Designing a minibinder for RNA pyrophosphohydrolase

The target is RNA pyrophosphohydrolase from Actinomycetes, possibly one domain of it: MNYIAELRELVGTRPLILPGTSVLIADERGRLLLVFRGESQDWGLPGGFLDPGESYEDAGRREVREEIGLAVRDLELFGVYSGPEYFYRYPHGDEVHNVTAAFTATVENAEVTVDGTEITGYEFFALDRLPDDIIAPERPIVEDYVNRFGG

The starting minibinder is: RRRFFKPPPAARAEIDFLHGQYMELLRLVRDNADLFPSEADAKATIQRVSGEYYGMYREVRDRAAEEAEAAQ

The predicted pose of the binder on its target:
């Protein structure tokens, strides 16, 4: 049982404050990589919550490798996202106040292999044709990215 | 600000129908995992069904996007 599952056994679905990372990866054409989670029917950035003892950078590298099979070479802090608009109720009923460090990343190669269970698909999206169904806590991150790099 | 594409109601309805079928298939596999030769075989079936669902989702979304473009 992982760390968050152990906490949920103690506290149920009540809101937790959880640190996480999101990783912004663009291809050579400047298209942004998003991953699709089929059970929830939404797009998001590669990333996830920290494991105990993990730095944000280590969590970012781990999640990118686990979810999409890519090796991150460099990470640069893009922004930190916290506050009431980052509250989210996940499909299982678990409630989280997300505290997210977002990073831009360079990767050693771009041959994506999704995990096939949690992450069911991926796409590099042109910044003028992004999907509308981006998971709420990450939408402001993606919008900031578009505002900074889309013009 | 750049545009975010939102599928029109008819395409959304089709996507939601496919999703309902997908979730039912996942439930059936998970509830009957002991009928598979191994846990790995059940997992592989989930991966295959998920990939098929994603392919159908993309087809509907892409068709809707093409239709919206053509109607401009």
């Amino acid at each position: 049982m992982n760390y968050i599952a152990e906490l949920r056994e103690l506290v149920g679905t009540r809101p937790l404050i959880l640190p996480g990372t999101s990783v912004l990866i663009a291809d050579e054409r400047g298209r942004l990589l998003l991953v699709f989670r089929g059970e929830s029917q939404d797009w998001g950035l590669p990333g996830g919550f920290l494991d105990p003892g993990e730095s944000y950078e280590d969590a970012g590298r781990r999640e990118v490798r686990e979810e999409i099979g890519l090796a991150v070479r460099d990470l640069e802090l893009f922004g930190v996202y916290s506050g009431p608009e980052y509250f989210y109720r996940y499909p299982h009923g678990d409630e989280v106040h997300n505290v997210t460090a977002a990073f831009t990343a360079t990767v050693e190669n771009a041959e994506v292999t999704v995990d096939g269970t949690e992450i069911t698909g991926y796409e590099f999206f042109a910044l003028d044709r992004l999907p509308d169904d981006i998971i709420a806590p990450e939408r402001p991150i993606v919008e900031d990215y578009v505002n900074r790099f889309g013009g | 600000r750049r545009r975010f594409f939102k599928p029109p109601p008819a395409a959304r309805a089709e996507i939601d129908f496919l999703h309902g079928q997908y979730m039912e298939l996942l439930r059936l596999v998970r509830d009957n995992a002991d009928l598979f030769p191994s846990e790995a075989d059940a997992k592989a079936t989930i991966q295959r069904v998920s990939g098929e669902y994603y392919g159908m989702y993309r087809e509907v979304r892409d068709r809707a996007a093409e239709e919206a473009e053509a109607a401009q």

Every structure and every verdict on binding here comes from computation, not from experiment.

1. Problem: The starting design is our template. What happens with phenylalanine in place of Ile15, in helix 1, and glutamate in place of both Tyr53 and Tyr54, in helix 2? Solution: The mutant is predicted to bind more weakly, and the template stays. Tyr53 lies against target Gly38 and hydrogen-bonds to Gln41, while Tyr54 covers target Phe36, Trp43, Thr120 and Gly121 and bonds to the Tyr122 backbone. Ile15 only grazes target Gln41. The binder now sits differently, with no new residue holding a contact, plausibly because carboxylates suit an aromatic patch poorly.

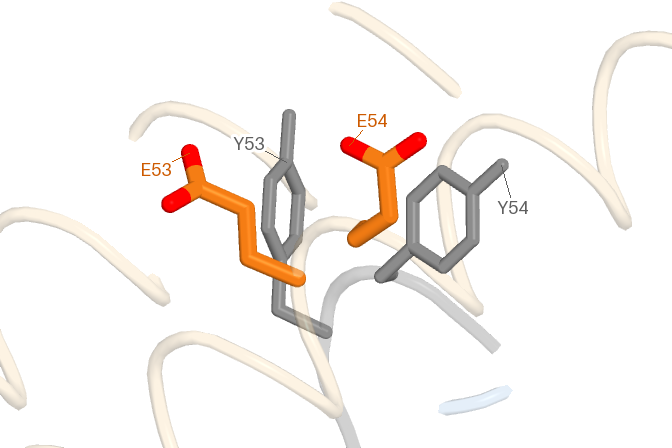
Glutamate in place of Tyr53 and Tyr54, with the old binder overlaid on the new pose; close-ups show old side chains in gray, new ones in orange and any nearby target residues in blue. Here and below, any dashes link polar atoms that lie close in one sampled model; some don't hold up in repeat predictions, and the text doesn't count them.

2. Problem: What does serine in place of Tyr53 do by itself? Solution: It makes a far poorer predicted binder and is dropped. The contacts with target Gly38 and Gln41 vanish and the pose changes. Serine keeps a hydroxyl, but presumably lacks the ring's reach and packing surface.

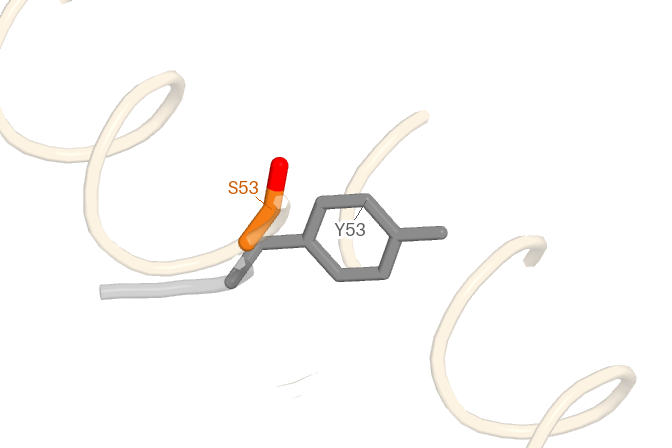
Serine in place of Tyr53, with the old binder overlaid on the new pose.

3. Problem: How does the binder fare with histidine in place of Arg2, in the N-terminal loop, histidine in place of Leu26, in helix 1, and asparagine in place of Tyr54? Solution: It is predicted to bind much more weakly, so the template stands. No reliable complex emerges. In the template, Arg2 brushes target Asp128 and Leu26 rests on target Glu39. Trading the broad Tyr54 ring for a small amide is a likely cost, though the substitutions cannot be separated.

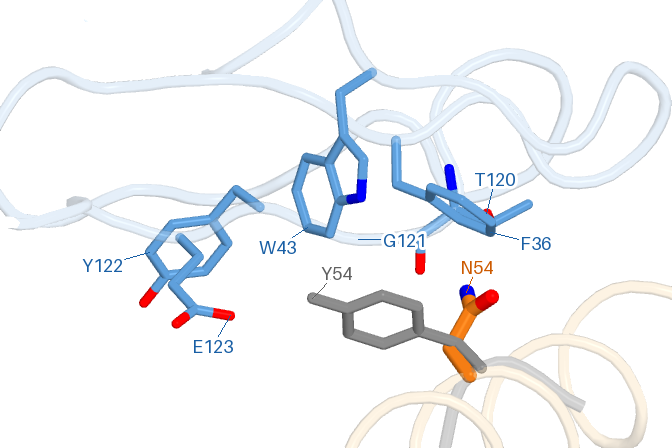
Asparagine in place of Tyr54, overlaid on the template's pose near target Phe36, Trp43 and Thr120 to Glu123.

4. Problem: What follows from glutamate in place of Arg3, in the N-terminal loop, and phenylalanine in place of Tyr22, in helix 1? Solution: This mutant is a much poorer predicted binder and is set aside. Its placement is uncertain. Arg3 lightly touches target Asp128, Arg129 and Leu130, and Tyr22 leans on target Gly38 and Glu39. A negative charge near Asp128 may be repelled, or the tyrosine hydroxyl may matter.

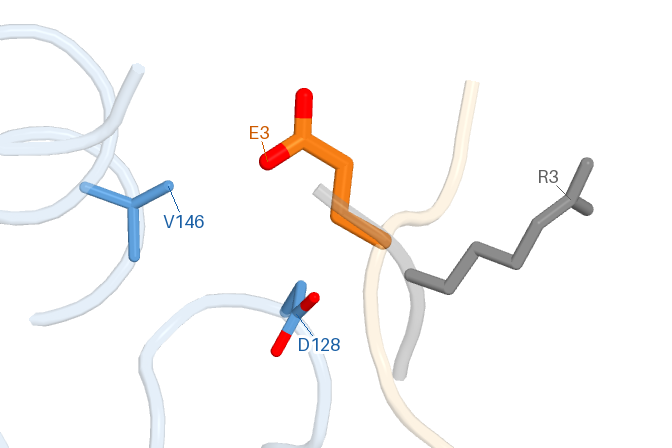
Glutamate in place of Arg3, with target Asp128 and Val146.

5. Problem: What is the effect of glutamate in place of Arg48, in helix 2? Solution: The mutant is predicted to bind more tightly and becomes the template. Neither side chain keeps a contact with the target, so the contacts leave this gain unexplained.

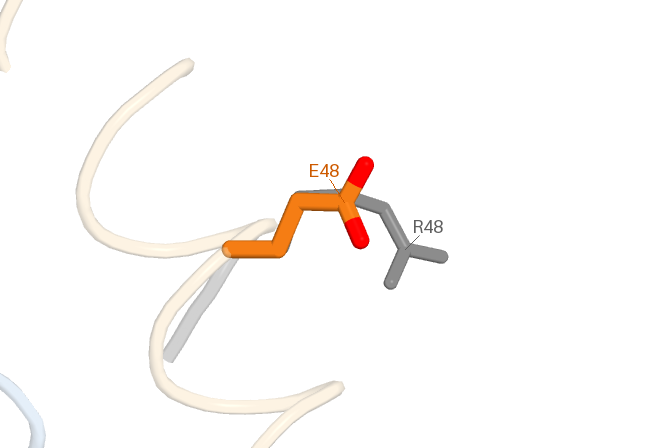
Glutamate in place of Arg48, with no target residue close enough to draw.

6. Problem: What comes of tyrosine in place of Phe4, in the N-terminal loop, alanine in place of Asp16, in helix 1, and phenylalanine in place of Tyr53? Solution: Predicted binding is far weaker, and none is kept. The mutant finds no dependable pose. Phe4 nestles among target Leu130, Pro131, Asp132, Ile134 and Arg139, where an added hydroxyl may fit badly. Phenylalanine at 53 cannot hydrogen-bond to target Gln41, which Asp16 only skims. Either ring change could be responsible.

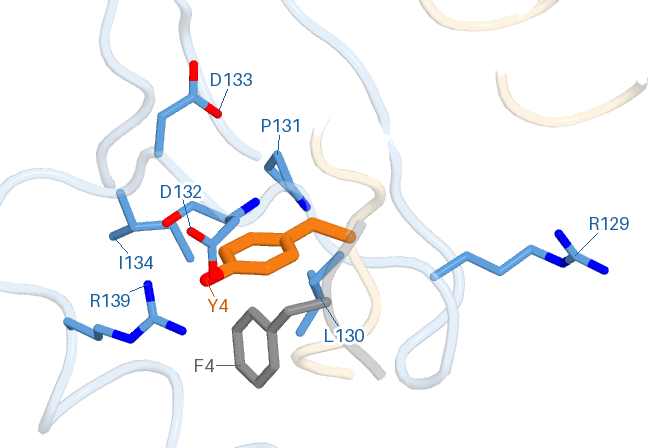
Tyrosine in place of Phe4, overlaid on the template's pose near target Arg129 to Ile134 and Arg139.

7. Problem: How does the template respond to alanine in place of Lys6, in the N-terminal loop, and asparagine in place of Met23, in helix 1? Solution: The result is a far poorer predicted binder, which is discarded. Ala6 still touches target Asp132, but Asn23 only skims target Gly38 and Glu39, whereas methionine packs against Glu39. Binder His19 loses its hydrogen bonds to that loop's backbone, and Leu26 leaves it too. Although Phe4 gains target Glu143 and Gln47 gains target Thr117, the loosening of helix 1 seems to outweigh them.

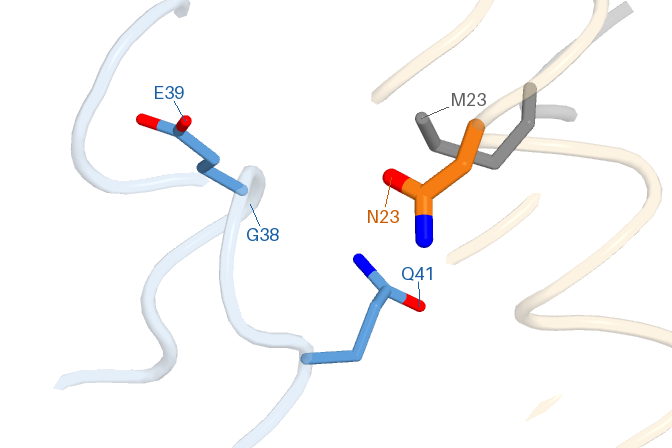
Asparagine in place of Met23, with target Gly38, Glu39 and Gln41.

8. Problem: What about asparagine in place of Arg2 and tyrosine in place of Gln47, in helix 2? Solution: The mutant is predicted to bind far more weakly and goes no further. It cannot be placed with confidence. Arg2 has only slight contact with target Asp128, but Gln47 hydrogen-bonds to the target's Asp115 backbone and lies against Gly116. A bulky, rigid ring may be unable to do the same.

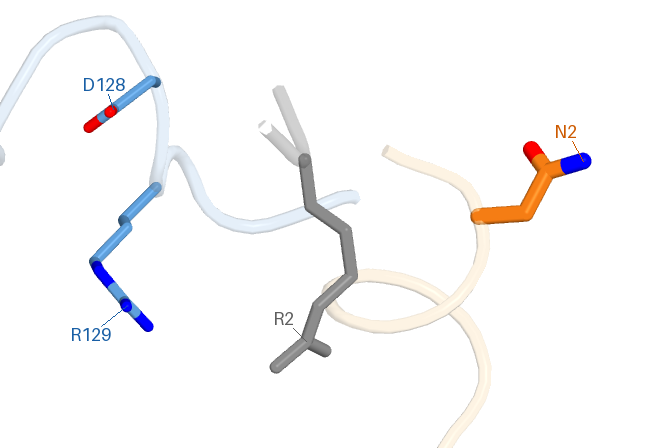
Asparagine in place of Arg2, overlaid on the template's pose near target Asp128 and Arg129.

9. Problem: What does glutamine in place of Arg58, in helix 2, change? Solution: It gives a poorer predicted binder, so arginine stays. Both side chains only graze target Glu123, although Arg58 forms a salt bridge with it in the starting design. Elsewhere, Phe4 gains target Glu143 and Asp16 bonds to target Gln41. These contacts do not explain the decline, but lost attraction to Glu123 might.

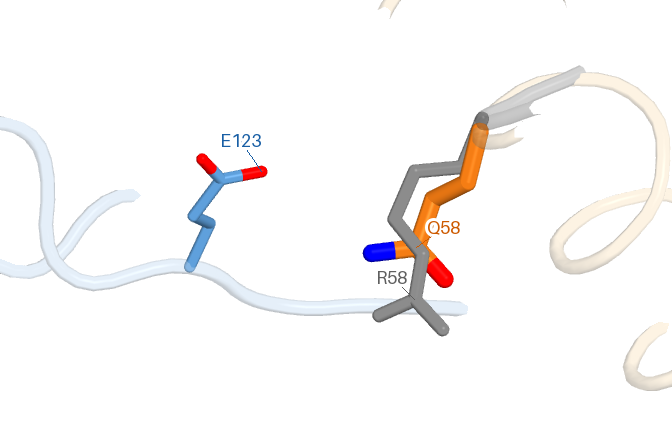
Glutamine in place of Arg58, with target Glu123.

10. Problem: What results from phenylalanine in place of His19, in helix 1, asparagine in place of Gln47 and methionine in place of Tyr54? Solution: Predicted binding becomes much weaker, leaving the template unchanged. No trustworthy pose is found. His19 hydrogen-bonds to target Gln41 and the backbone of Gly38 and Glu39, which a phenyl ring cannot do. Asparagine may fall short of target Asp115, and methionine offers target Phe36 and Trp43 no ring. Any of these could contribute.

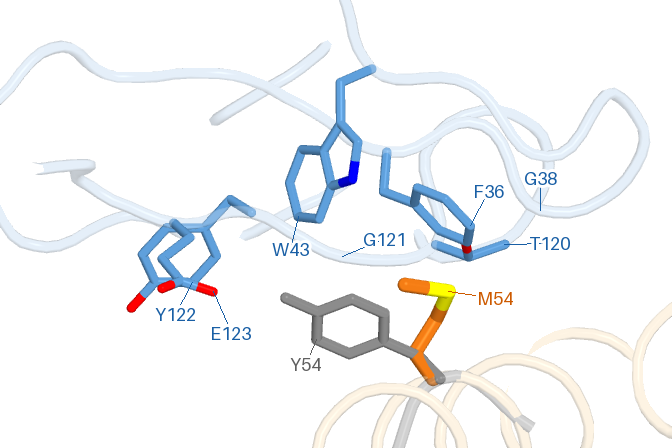
Methionine in place of Tyr54, overlaid on the template's pose near target Phe36, Gly38, Trp43 and Thr120 to Glu123.

11. Problem: What happens with isoleucine in place of Tyr57, in helix 2? Solution: This mutant is a far poorer predicted binder and is not retained. The complex no longer takes a definite arrangement. Tyr57 packs against target Phe36 and hydrogen-bonds to Trp43, so hydrophobicity alone appears insufficient without the ring, the hydroxyl or both.

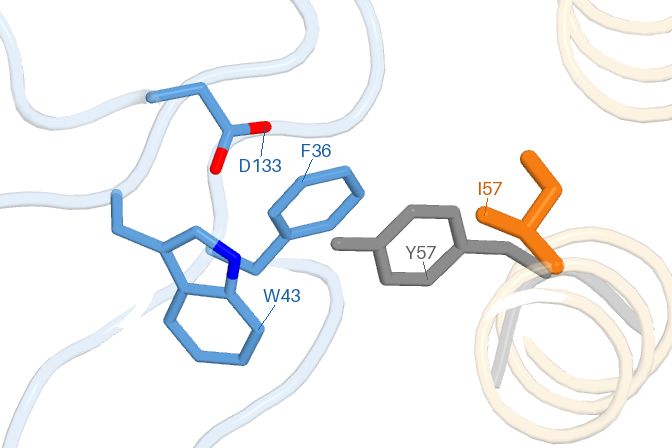
Isoleucine in place of Tyr57, overlaid on the template's pose near target Phe36, Trp43 and Asp133.

12. Problem: How does a mutant do with arginine in place of both His19 and Tyr22, plus asparagine in place of Gln47? Solution: It is predicted to bind much more weakly, and the template remains. Its pose is unresolved. Arginines might seem to suit the target's acidic Glu39, but they replace rings that fit against its loop, and His19's bonds there are to backbone. Shape may count more than charge, though shortening Gln47 could also be the cause.

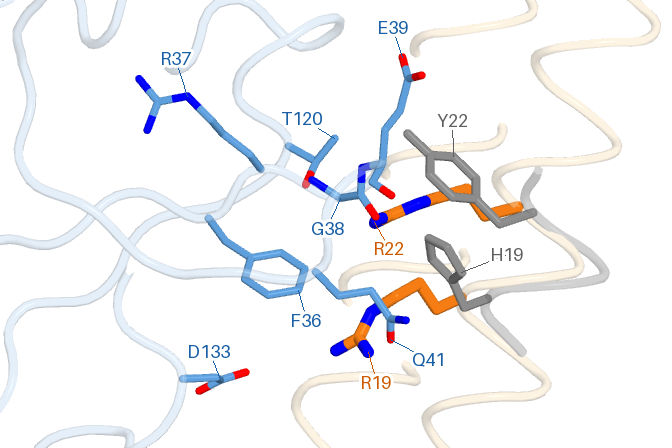
Arginine in place of His19 and Tyr22, overlaid on the template's pose near target Phe36 to Glu39 and Gln41.

13. Problem: Within helix 2, what comes of proline in place of the binder's Glu39, asparagine in place of Ser50 and phenylalanine in place of Tyr54? Solution: Together they make a better predicted binder, the new template. Position 39 stays off the interface. Asn50 keeps serine's contact with target Thr120 and adds hydrogen bonds to the backbone of Gly116 and Thr117. Phe54 holds target Phe36, Trp43 and Gly121 but gives up Thr120 and the bond to Tyr122. Meanwhile, Arg3 gains target Val146, Phe4 gains target Glu143 and Ile46 leaves target Thr117. The longer amide plausibly helps, but no substitution is tested alone.

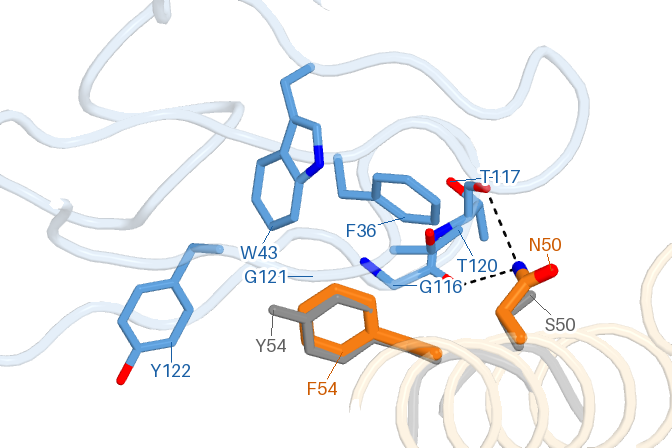
Phenylalanine in place of Tyr54 and asparagine in place of Ser50, with target Phe36, Trp43, Gly116, Thr117 and Thr120 to Tyr122.

14. Problem: What follows from methionine in place of Phe54 and isoleucine in place of Tyr57? Solution: The pair is predicted to bind far more weakly and is left behind. No convincing complex forms. Both template rings press on target Phe36 and Trp43, and Tyr57 now hydrogen-bonds to target Asp133 as well as Trp43. Isoleucine alone is damaging in mutant 11, so methionine's share is unknown.

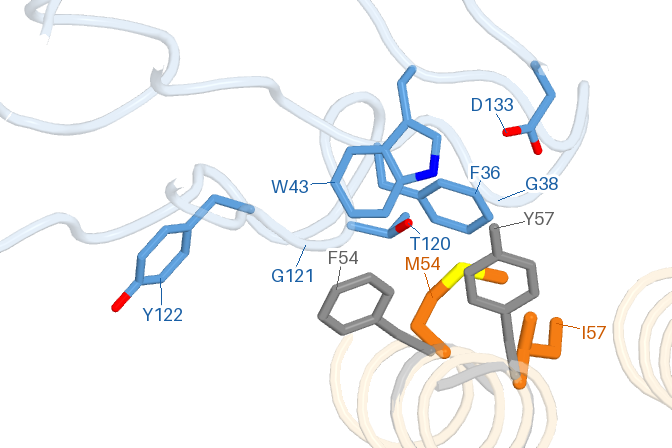
Methionine in place of Phe54 and isoleucine in place of Tyr57, overlaid on the template's pose near target Phe36, Trp43 and Asp133.

15. Problem: What is the effect of methionine in place of Arg1, at the N-terminus, tyrosine in place of Arg30, in helix 1, and aspartate in place of Arg61, in helix 2? Solution: A much poorer predicted binder results, and the template holds. The mutant has no settled pose. Arg1 makes no lasting contact, but Arg30 forms a salt bridge with target Glu39, as Arg61 does with target Glu123. Removing one positive charge and reversing the other probably costs these attractions.

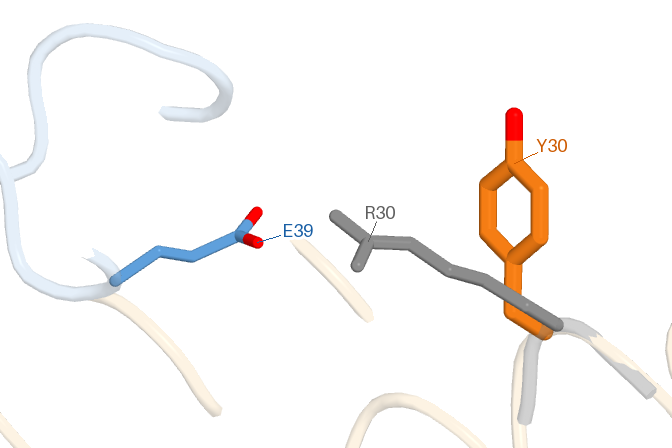
Tyrosine in place of Arg30, overlaid on the template's pose near target Glu39.

16. Problem: What happens with lysine in place of Arg2 and alanine in place of Leu25, in helix 1? Solution: The mutant is predicted to bind more tightly, and both substitutions are kept. Lysine brushes target Asp128 just as arginine does, and position 25 holds no contact before or after. The contacts offer no explanation.

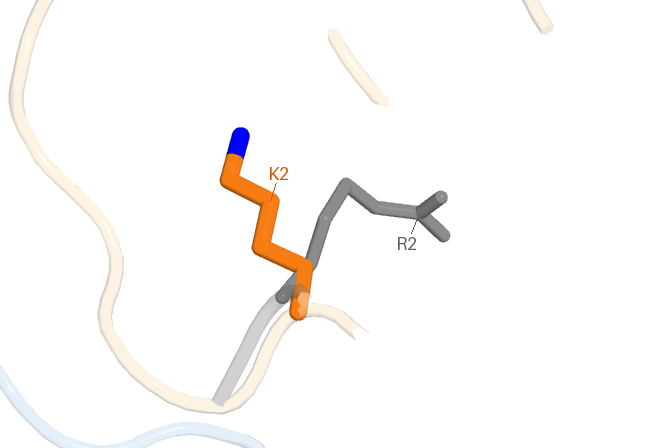
Lysine in place of Arg2, with no target residue close enough to draw.

The best design is mutant 16, which carries Lys2, Ala25, Pro39, Glu48, Asn50 and Phe54 and is a far better predicted binder than the start: RKRFFKPPPAARAEIDFLHGQYMEALRLVRDNADLFPSPADAKATIQEVNGEYFGMYREVRDRAAEEAEAAQ

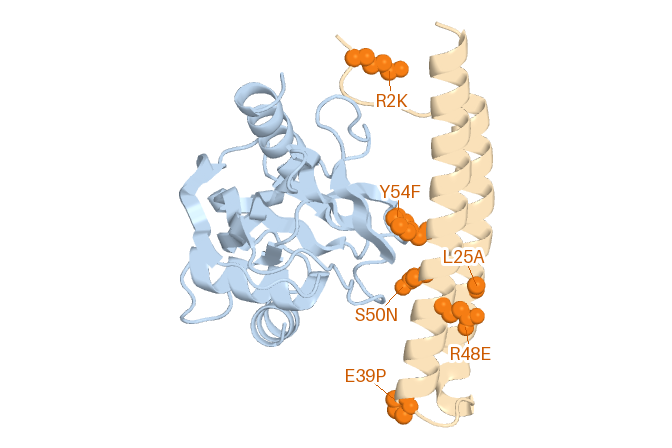
The final complex, with the target in pale blue, the binder in pale orange and side chains that differ from the start as orange spheres.

What does this target want? The predictions favor aromatic rings on helix 2: tyrosine at 53 for target Gly38 and Gln41, and phenylalanine or tyrosine at 54 with tyrosine at 57 for target Phe36 and Trp43. They also favor amides at 47 and 50, glutamine and asparagine respectively, which bond to the target backbone from Asp115 to Thr117.

On helix 1, the favored design keeps His19 for hydrogen bonds and Tyr22, Met23 and Leu26 for packing around target Gly38 and Glu39. Its N-terminal loop sets Phe4 beside target Leu130 and Ile134, while Phe5 pairs backbone to backbone with target Leu130 and Asp132. Salt bridges join Arg30 to target Glu39, Arg58 and Arg61 to target Glu123, and Glu69 to target Arg129.

The predictions discourage replacing the helix 2 rings with small, acidic or aliphatic side chains, and removing the positive charges that face target glutamates. Single substitutions support this at 53, 57 and 58, while the other interface preferences rest on combined changes and modelled contacts.